The target is a bacterial protein of the retroviral-like aspartic protease family, possibly a single domain of it. The site combines strands and helical surface, with hydrophobic side chains lying among charged ones. The binder is a nanobody of 123 residues, and both chains are numbered sequentially, without an antibody numbering scheme. Nothing here is measured: the structures are modelled, and the effect of each edit is inferred from the predicted interface.

Target sequence: MGRILTDLKVSNLGDILTNQKEVRSIGIKDALVDTGAAMISLHIEQINELGLKFFRKIQVKTANGPTEKNLYGVARVEIQGREGEFDVLEVADDVPILVGYIVLEQLDFVADTSNQRLIPNPAHGGKYALDLY

Starting nanobody: QVQLVESGGGLVQAGGSLRLSCAASGRTFSIFLMAWFRQAPGKEREFVAAVLRSGYTFYADSVKGRFTISRDNAKNTVFLQMNSLKPEDTAVYYCAAKPKGRSARRSDEYDYWGQGTQVTVSS

The two are predicted to dock like this:
């Protein structure tokens, strides 16, 4: 089974909103798209480099029972020129960072498993269609 | 389709406190972010504080530790508690709101603005 990868830029939303001269940002190449995951995830060193702030712990159910995950926020995520704002899930350094379905839905992308790529939503003719209300 | 009404401005002595309120009406359930800006005479409008629907808060450096923004999602109201006020805090304070959308521009990210409320801090 081929993997779907995407490049993205992640920025500190607080820096943007407070009009800072330097906006903390990182470029990430070849992030794994996983429609089975809900959220975007990052490693703690990326979270710290971005200056994202701890928000809360959440419970996540796994096949091995509940586990605790740390949420940080808020990130502005850009993929293929589309932008949105998201909480970030911290994952261990040995776990791949993921782009989950919440990001795809908000930025109006579809995972094209036949061609192993992330594409603009064909149902909208490839136009960026945000929730109108 | 969203109207914002500020209240709570006035005259206060330096070192004093004031609490601003901004009530939103209309199609308010889609509001992602609410913020306060201020504009002193002869200056550009500047960011003060913001709060997301989720509860995240952001502050300009000049007000950190003195101002607290909060939000009551059920009443669609945002508050700005201003403590330890200084004469340089004197300005017209504006409430602003951003619904979800694709605007990425900083000051232009806000679609809705109130009329403003004057805060005057005397020495």
């Amino acid at each position: 089974m081929g993997r779907i990868l995407t490049d993205l830029k992640v920025s500190n939303l607080g820096d943007i909103l407070t009009n800072q001269k330097e906006v903390r940002s990182i470029g990430i190449k070849d992030a794994l798209v996983d429609t089975g995951a809900a959220m975007i995830s990052l490693h703690i060193e990326q979270i710290n480099e971005l200056g994202l702030k701890f928000f809360r712990k959440i419970q996540v159910k796994t096949a091995n029972g509940p586990t605790e995950k740390n949420l940080y926020g808020v990130a502005r995520v850009e993929i293929q020129g589309r932008e949105g704002e998201f909480d970030v899930l911290e994952v261990a350094d040995d776990v791949p960072i993921l782009v989950g379905y919440i990001v795809l839905e908000q930025l109006d992308f579809v995972a094209d498993t036949s061609n192993q790529r992330l594409i603009p939503n064909p149902a909208h003719g490839g136009k960026y269609a945000l929730d109108l209300y | 389709q969203v109207q914002l009404v500020e209240s709570g401005g006035g005259l206060v002595q330096a070192g004093g406190s004031l609490r601003l309120s901004c009530a939103a009406s209309g199609r308010t359930f889609s509001i992602f972010l609410m913020a306060w800006f201020r504009q002193a005479p002869g200056k550009e409008r500047e960011f003060v504080a913001a709060v997301l629907r989720s509860g995240y808060t952001f502050y300009a450096d000049s007000v950190k530790g003195r101002f607290t923004i909060s939000r009551d999602n059920a009443k669609n109201t945002v508050f700005l508690q201003m403590n330890s006020l200084k004469p340089e805090d004197t300005a017209v304070y504006y409430c602003a709101a951003k619904p979800k959308g694709r605007s990425a521009r900083r000051s232009d990210e806000y679609d809705y603005w109130g009329q403003g409320t004057q805060v005057t801090v005397s020495s």

At the outset, the binder's CDR2 residues L52, Y56 and F58 cover a patch that includes target L17, F55 and V74, while framework F47 rests on target L17 and T18. CDR1 reaches target E85 through F32, and CDR3 residue E109 forms a salt bridge with target R76. Each variant is compared with the parent, the best design up to that point. Edits always refer to the binder.

Y56V+Y110T ranks worse than the parent. In CDR2, Y56 lies against target F55, G73, V74 and D87 and hydrogen-bonds to D87, whereas CDR3 residue Y110 only grazes target L17. The variant has no reliable docked model. Valine cannot make the bond to D87, a plausible cost, although the two edits are not separated.

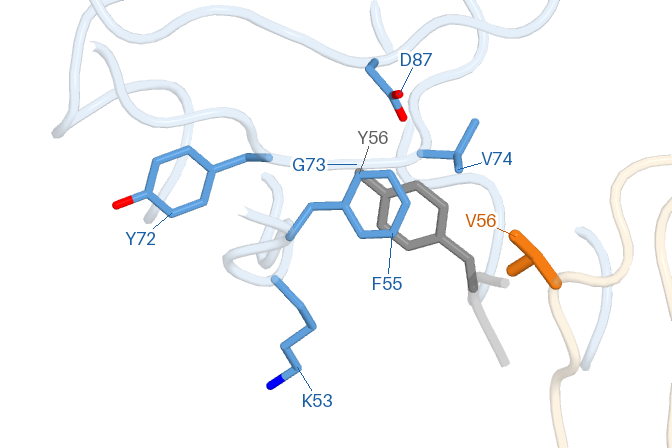
Y56V near target F55, G73, V74 and D87, with the old side chain gray, the new one orange and target residues blue. Each close-up shows one of several predicted models, with close polar atoms joined by dashes; a bond that most other predictions lack is treated as absent in the text.

For L52Y, the predicted effect is negative. The parent's leucine sits on target V74, and with tyrosine the binder cannot be placed with confidence. A longer, rigid ring may be hard to accommodate here.

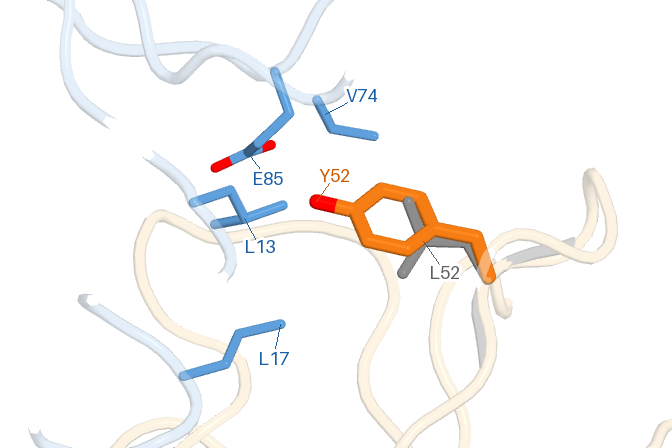
L52Y laid onto the parent's pose, near target L13, L17, V74 and E85.

Y56L is expected to be a weaker binder. Leucine could offer a hydrophobic surface to target F55 and V74, but it has no hydroxyl for D87, and no dependable pose emerges. This single edit suggests that hydrophobicity alone is insufficient at position 56.

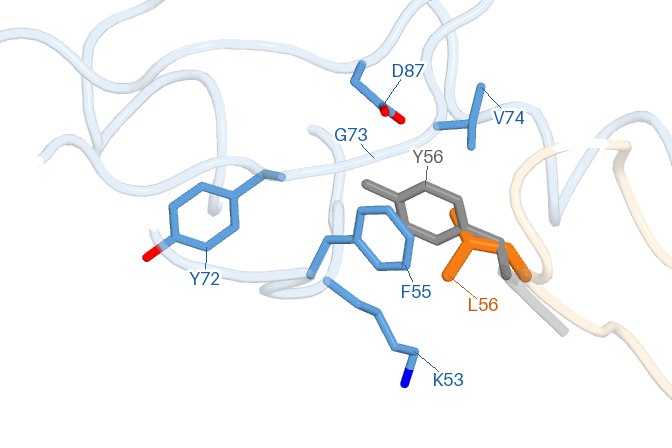
Y56L beside target F55, G73, V74 and D87.

With F29S+L52Y+F58Y, the modelled interaction gets weaker. F29 in CDR1 has no persistent target contact, L52 meets target V74, and F58 lies on target G14 and L17. The variant's placement is uncertain. Since L52Y is unfavorable by itself, little can be concluded about the other two edits.

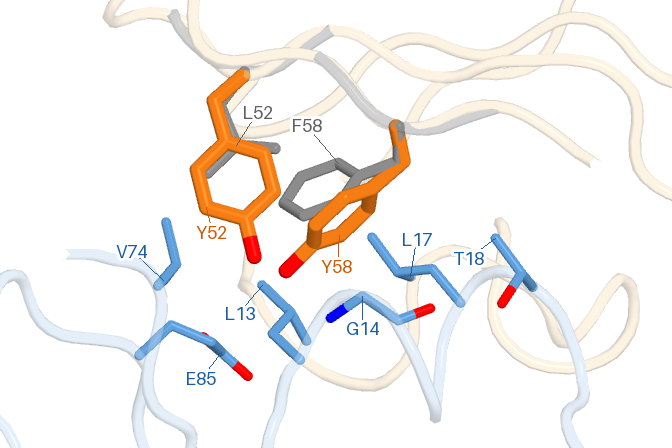
F58Y and L52Y laid onto the parent's pose, near target G14, L17, V74 and E85.

S54Y+K100S is a poorer predicted binder. In the parent, S54 in CDR2 makes no lasting contact and K100 in CDR3 just brushes target Q106. These sparse contacts do not explain the result, and the variant gives no trustworthy pose. The starting design remains the parent.

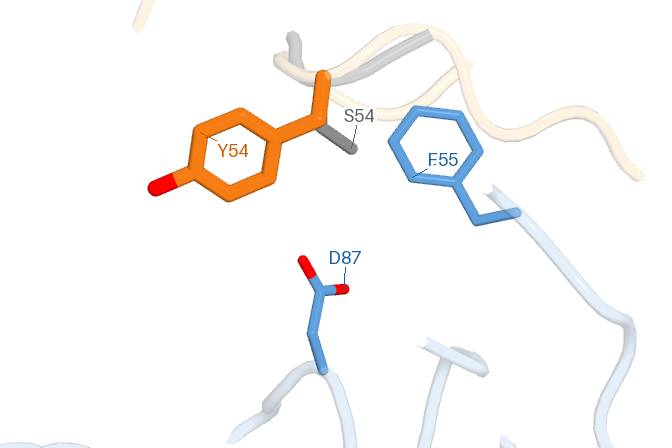
S54Y laid onto the parent's pose, near target F55 and D87.

G101R ranks far better and becomes the parent. The CDR3 glycine scarcely reaches target L130, whereas arginine hydrogen-bonds to the backbone of target E105 and Q106 and lies against Q106, Y128 and L130. Its long stem can pack against nonpolar surface while its guanidinium group donates to backbone carbonyls, which probably anchors the loop. The pose shifts, bringing binder L52 onto target L13. Binder K98 gains a salt bridge with target E85, though it also approaches the like charge of target R76.

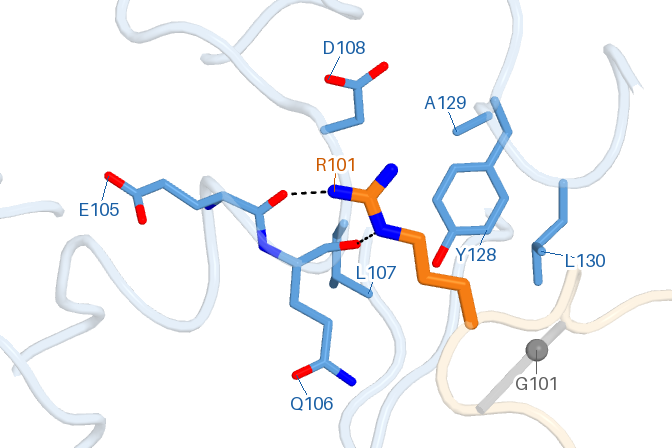
G101R among target E105, Q106, D108, Y128 and L130.

R101S has a strongly negative predicted effect. The binder no longer docks in a well-defined way once the arginine that engages target E105, Q106, Y128 and L130 is removed. Serine can donate a hydrogen bond, but like glycine it presumably lacks the reach needed here.

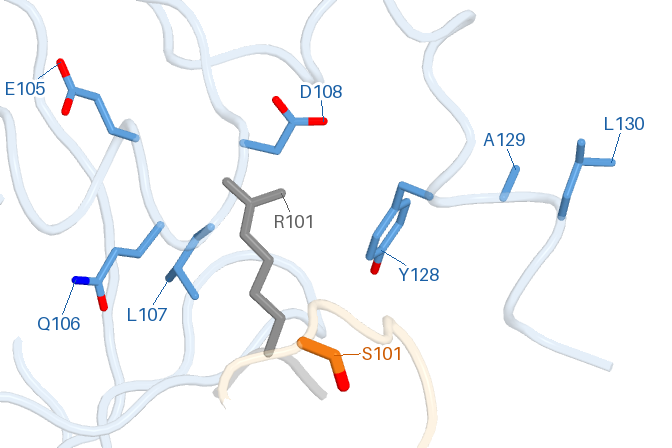
R101S near target E105, Q106, Y128 and L130.

F58M+K100P+Y110N ranks about level with the parent and is not retained. Position 58 moves from target G14 and L17 to L13, L17 and V74. Proline trades the lysine's packing on target Q106 for glancing contacts, and N110 loses the faint touch on target L17. In the shifted pose, binder S54 bonds to target D87, R101 makes a backbone bond with target E83, and L33 moves from target L17 to E85. Binder F32 leaves target E85 and L52 leaves target L13, so gains and losses may cancel.

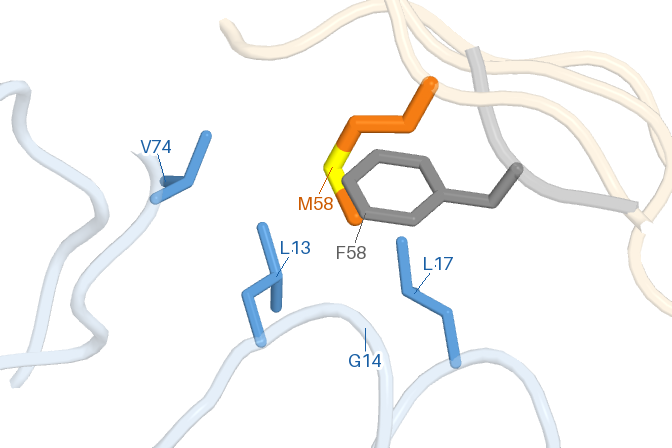
F58M beside target L13, G14, L17 and V74.

P99D leaves the modelled interaction essentially unchanged. The CDR3 proline has no regular target contact, and aspartate only skims target L130, while binder E109 loses its packing on target L17. The position appears to tolerate a charge without profiting from it, and the parent stays.

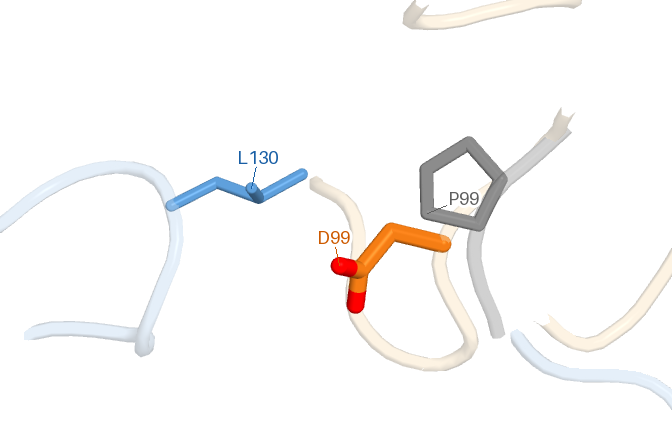
P99D near target L130.

Y56S+F58L+P99D is a better predicted binder, and all three edits are carried forward. S56 gives up the tyrosine's contacts with target G73 and V74 but still meets F55 and hydrogen-bonds to D87, as valine and leucine could not. L58 leaves target L17 and settles on L13, G14 and V74, and D99 makes no consistent contact.

As the pose shifts, binder S54 also bonds to target D87, F32 reaches target Q106, and L33 moves from target L17 to E85. Binder L52 loses target L13, and A104 loses a backbone bond to target G81. Because P99D alone is neutral, the smaller CDR2 side chains are the likelier source of the gain, perhaps by letting the loop seat differently, but neither is tested alone.

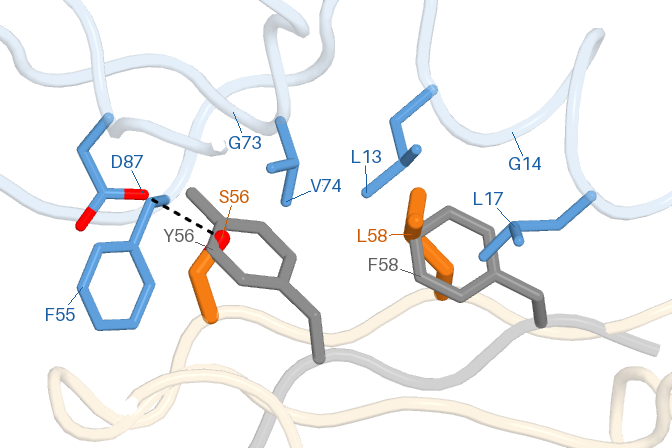
Y56S and F58L near target L13, G14, F55, V74 and D87.

L52Y on this parent ranks far worse. Leucine now contacts both target V74 and F86, and the tyrosine variant again lacks a credible pose. Shrinking the neighbors at 56 and 58 apparently does not make the ring welcome.

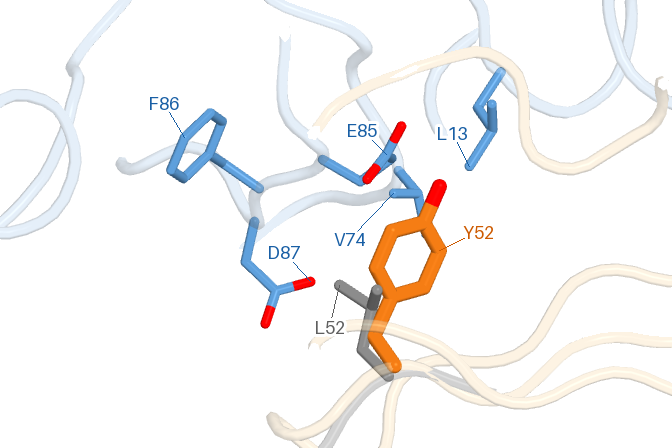
L52Y laid onto the parent's pose, near target V74, E85 and F86.

The predicted effect of Y110W is positive, and this variant becomes the parent. Tryptophan, like tyrosine, makes only marginal contact with target L17, so its own contacts do not account for the gain. Elsewhere, binder T57 bonds to target K53, and R101 and R102 pack against target L130, while K98 loses its packing on target E85. The larger ring may act indirectly by adjusting how CDR3 sits.

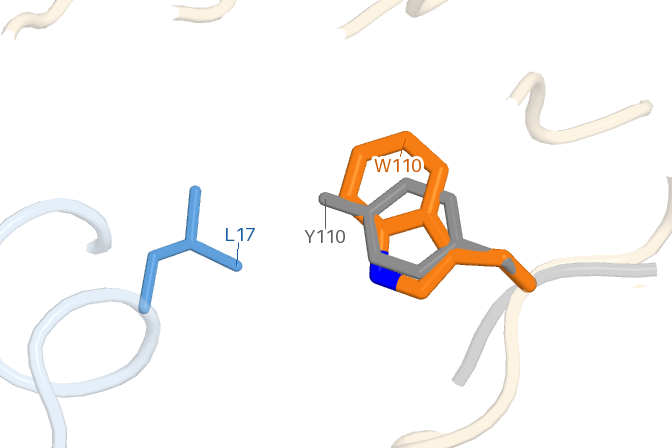
Y110W beside target L17.

S103E makes no appreciable difference to the ranking and is not kept. The CDR3 serine has no stable contact, and glutamate only edges up to target Y128 and L130, forming no salt bridge. Binder A104 meanwhile loses its contact with target Y128.

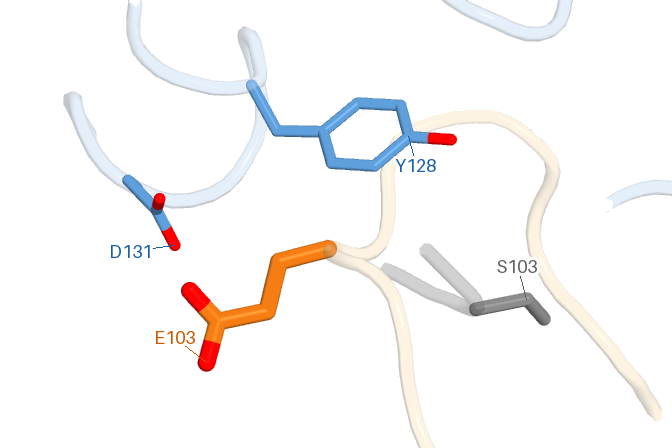
S103E near target Y128 and D131, with the old binder laid onto the new pose.

L52Y, now in the presence of W110, is expected to be a weaker binder than the parent. This time a pose is obtained: tyrosine keeps target V74 and F86, adds E85 and D87, and hydrogen-bonds to the E85 backbone. Binder K98 regains its packing on target E85, but F32 loses that contact and T57 loses its bonds to target K53. The ring seems to win its contacts at its neighbors' expense, so a busier side chain need not mean a better interface.

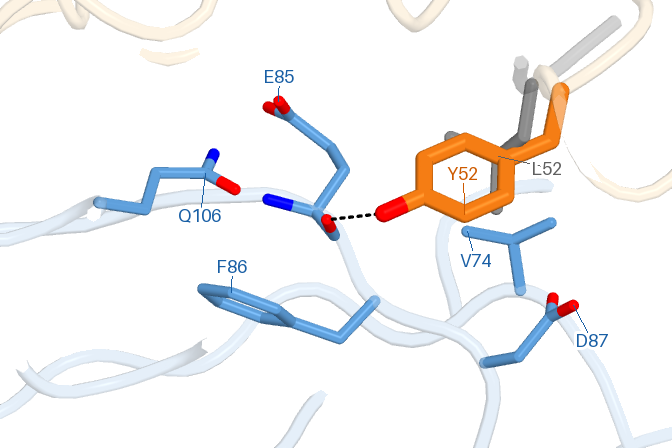
L52Y among target V74, E85, F86 and D87.

With S30R+F32N, the modelled interaction gets stronger, and both CDR1 edits enter the parent. Position 30 goes from no steady contact to a light touch on target L130. N32 replaces the phenylalanine's packing on target E85 and Q106 with a hydrogen bond to the E85 backbone, and a small amide may suit this polar surface better than a ring.

Binder L33 adds target L13, while R101 gains a salt bridge with target D108 and packing on Y128. In exchange, R101 and R102 leave target L130, and A104 leaves target Y128. The gain cannot be assigned to either edit alone.

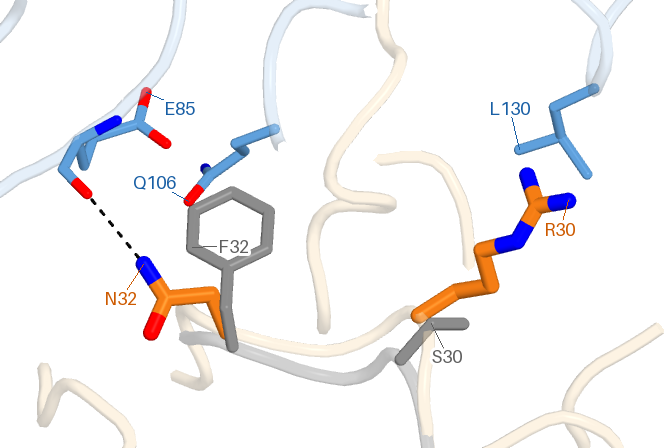
F32N and S30R near target E85, Q106 and L130.

L33H+S56T+R101V is a much poorer predicted binder. In CDR1, H33 stays on target E85 and bonds to its backbone but loses L13. T56 preserves the contact with target F55 and the bond to D87. V101 rests on target A129 and L130, giving up the arginine's backbone bonds to E105 and Q106, its salt bridge with D108 and its packing on Y128.

The pose shifts, and although binder R102 gains target Y128, the contacts of N32 with target E85, F47 with target T18 and K100 with target Q106 disappear. Given the R101S result, loss of the arginine is the likeliest main cause, though the other edits may contribute.

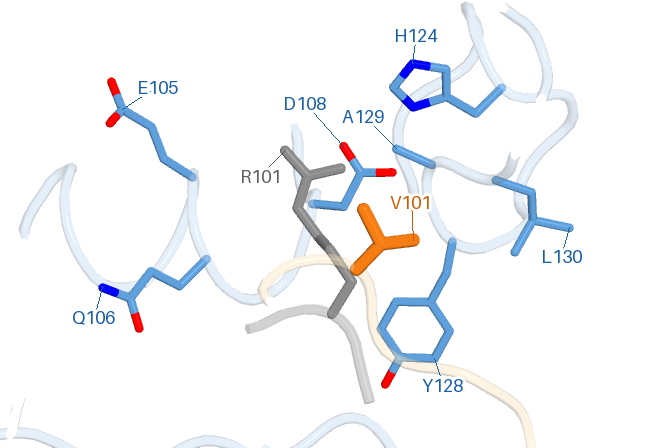
R101V near target E105, Q106, D108, Y128, A129 and L130.

The best design overall carries S30R+F32N+Y56S+F58L+P99D+G101R+Y110W. It ranks far better than the start, and its interface is predicted with confidence.

Final nanobody: QVQLVESGGGLVQAGGSLRLSCAASGRTFRINLMAWFRQAPGKEREFVAAVLRSGSTLYADSVKGRFTISRDNAKNTVFLQMNSLKPEDTAVYYCAAKDKRRSARRSDEWDYWGQGTQVTVSS

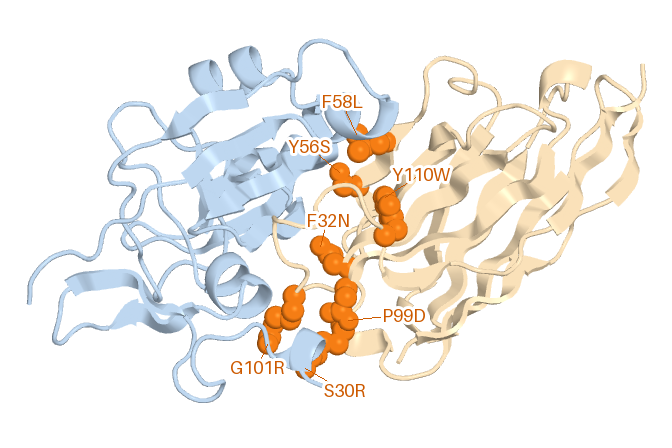
The final complex, with the target pale blue, the binder pale orange and side chains that differ from the start as orange spheres.

Against this target, the predictions most clearly favor arginine at binder position 101, long enough to reach the backbone of target E105 and Q106, pair with D108 and lie against Y128. The hydrophobic surface around target L13, L17, V74 and F86 is covered by binder leucines at 33, 52 and 58, together with F47 and W110. Target D87 is served by hydroxyl groups at binder 54 and 56, and the E85 backbone by asparagine at 32, although the choices at 32, 56 and 58 are supported only in combination with other edits. Acidic side chains at binder 99 and 103 bring no predicted benefit alone. The predictions disfavor a short side chain at 101, tyrosine at 52, and an aliphatic residue at 56 that cannot bond to target D87.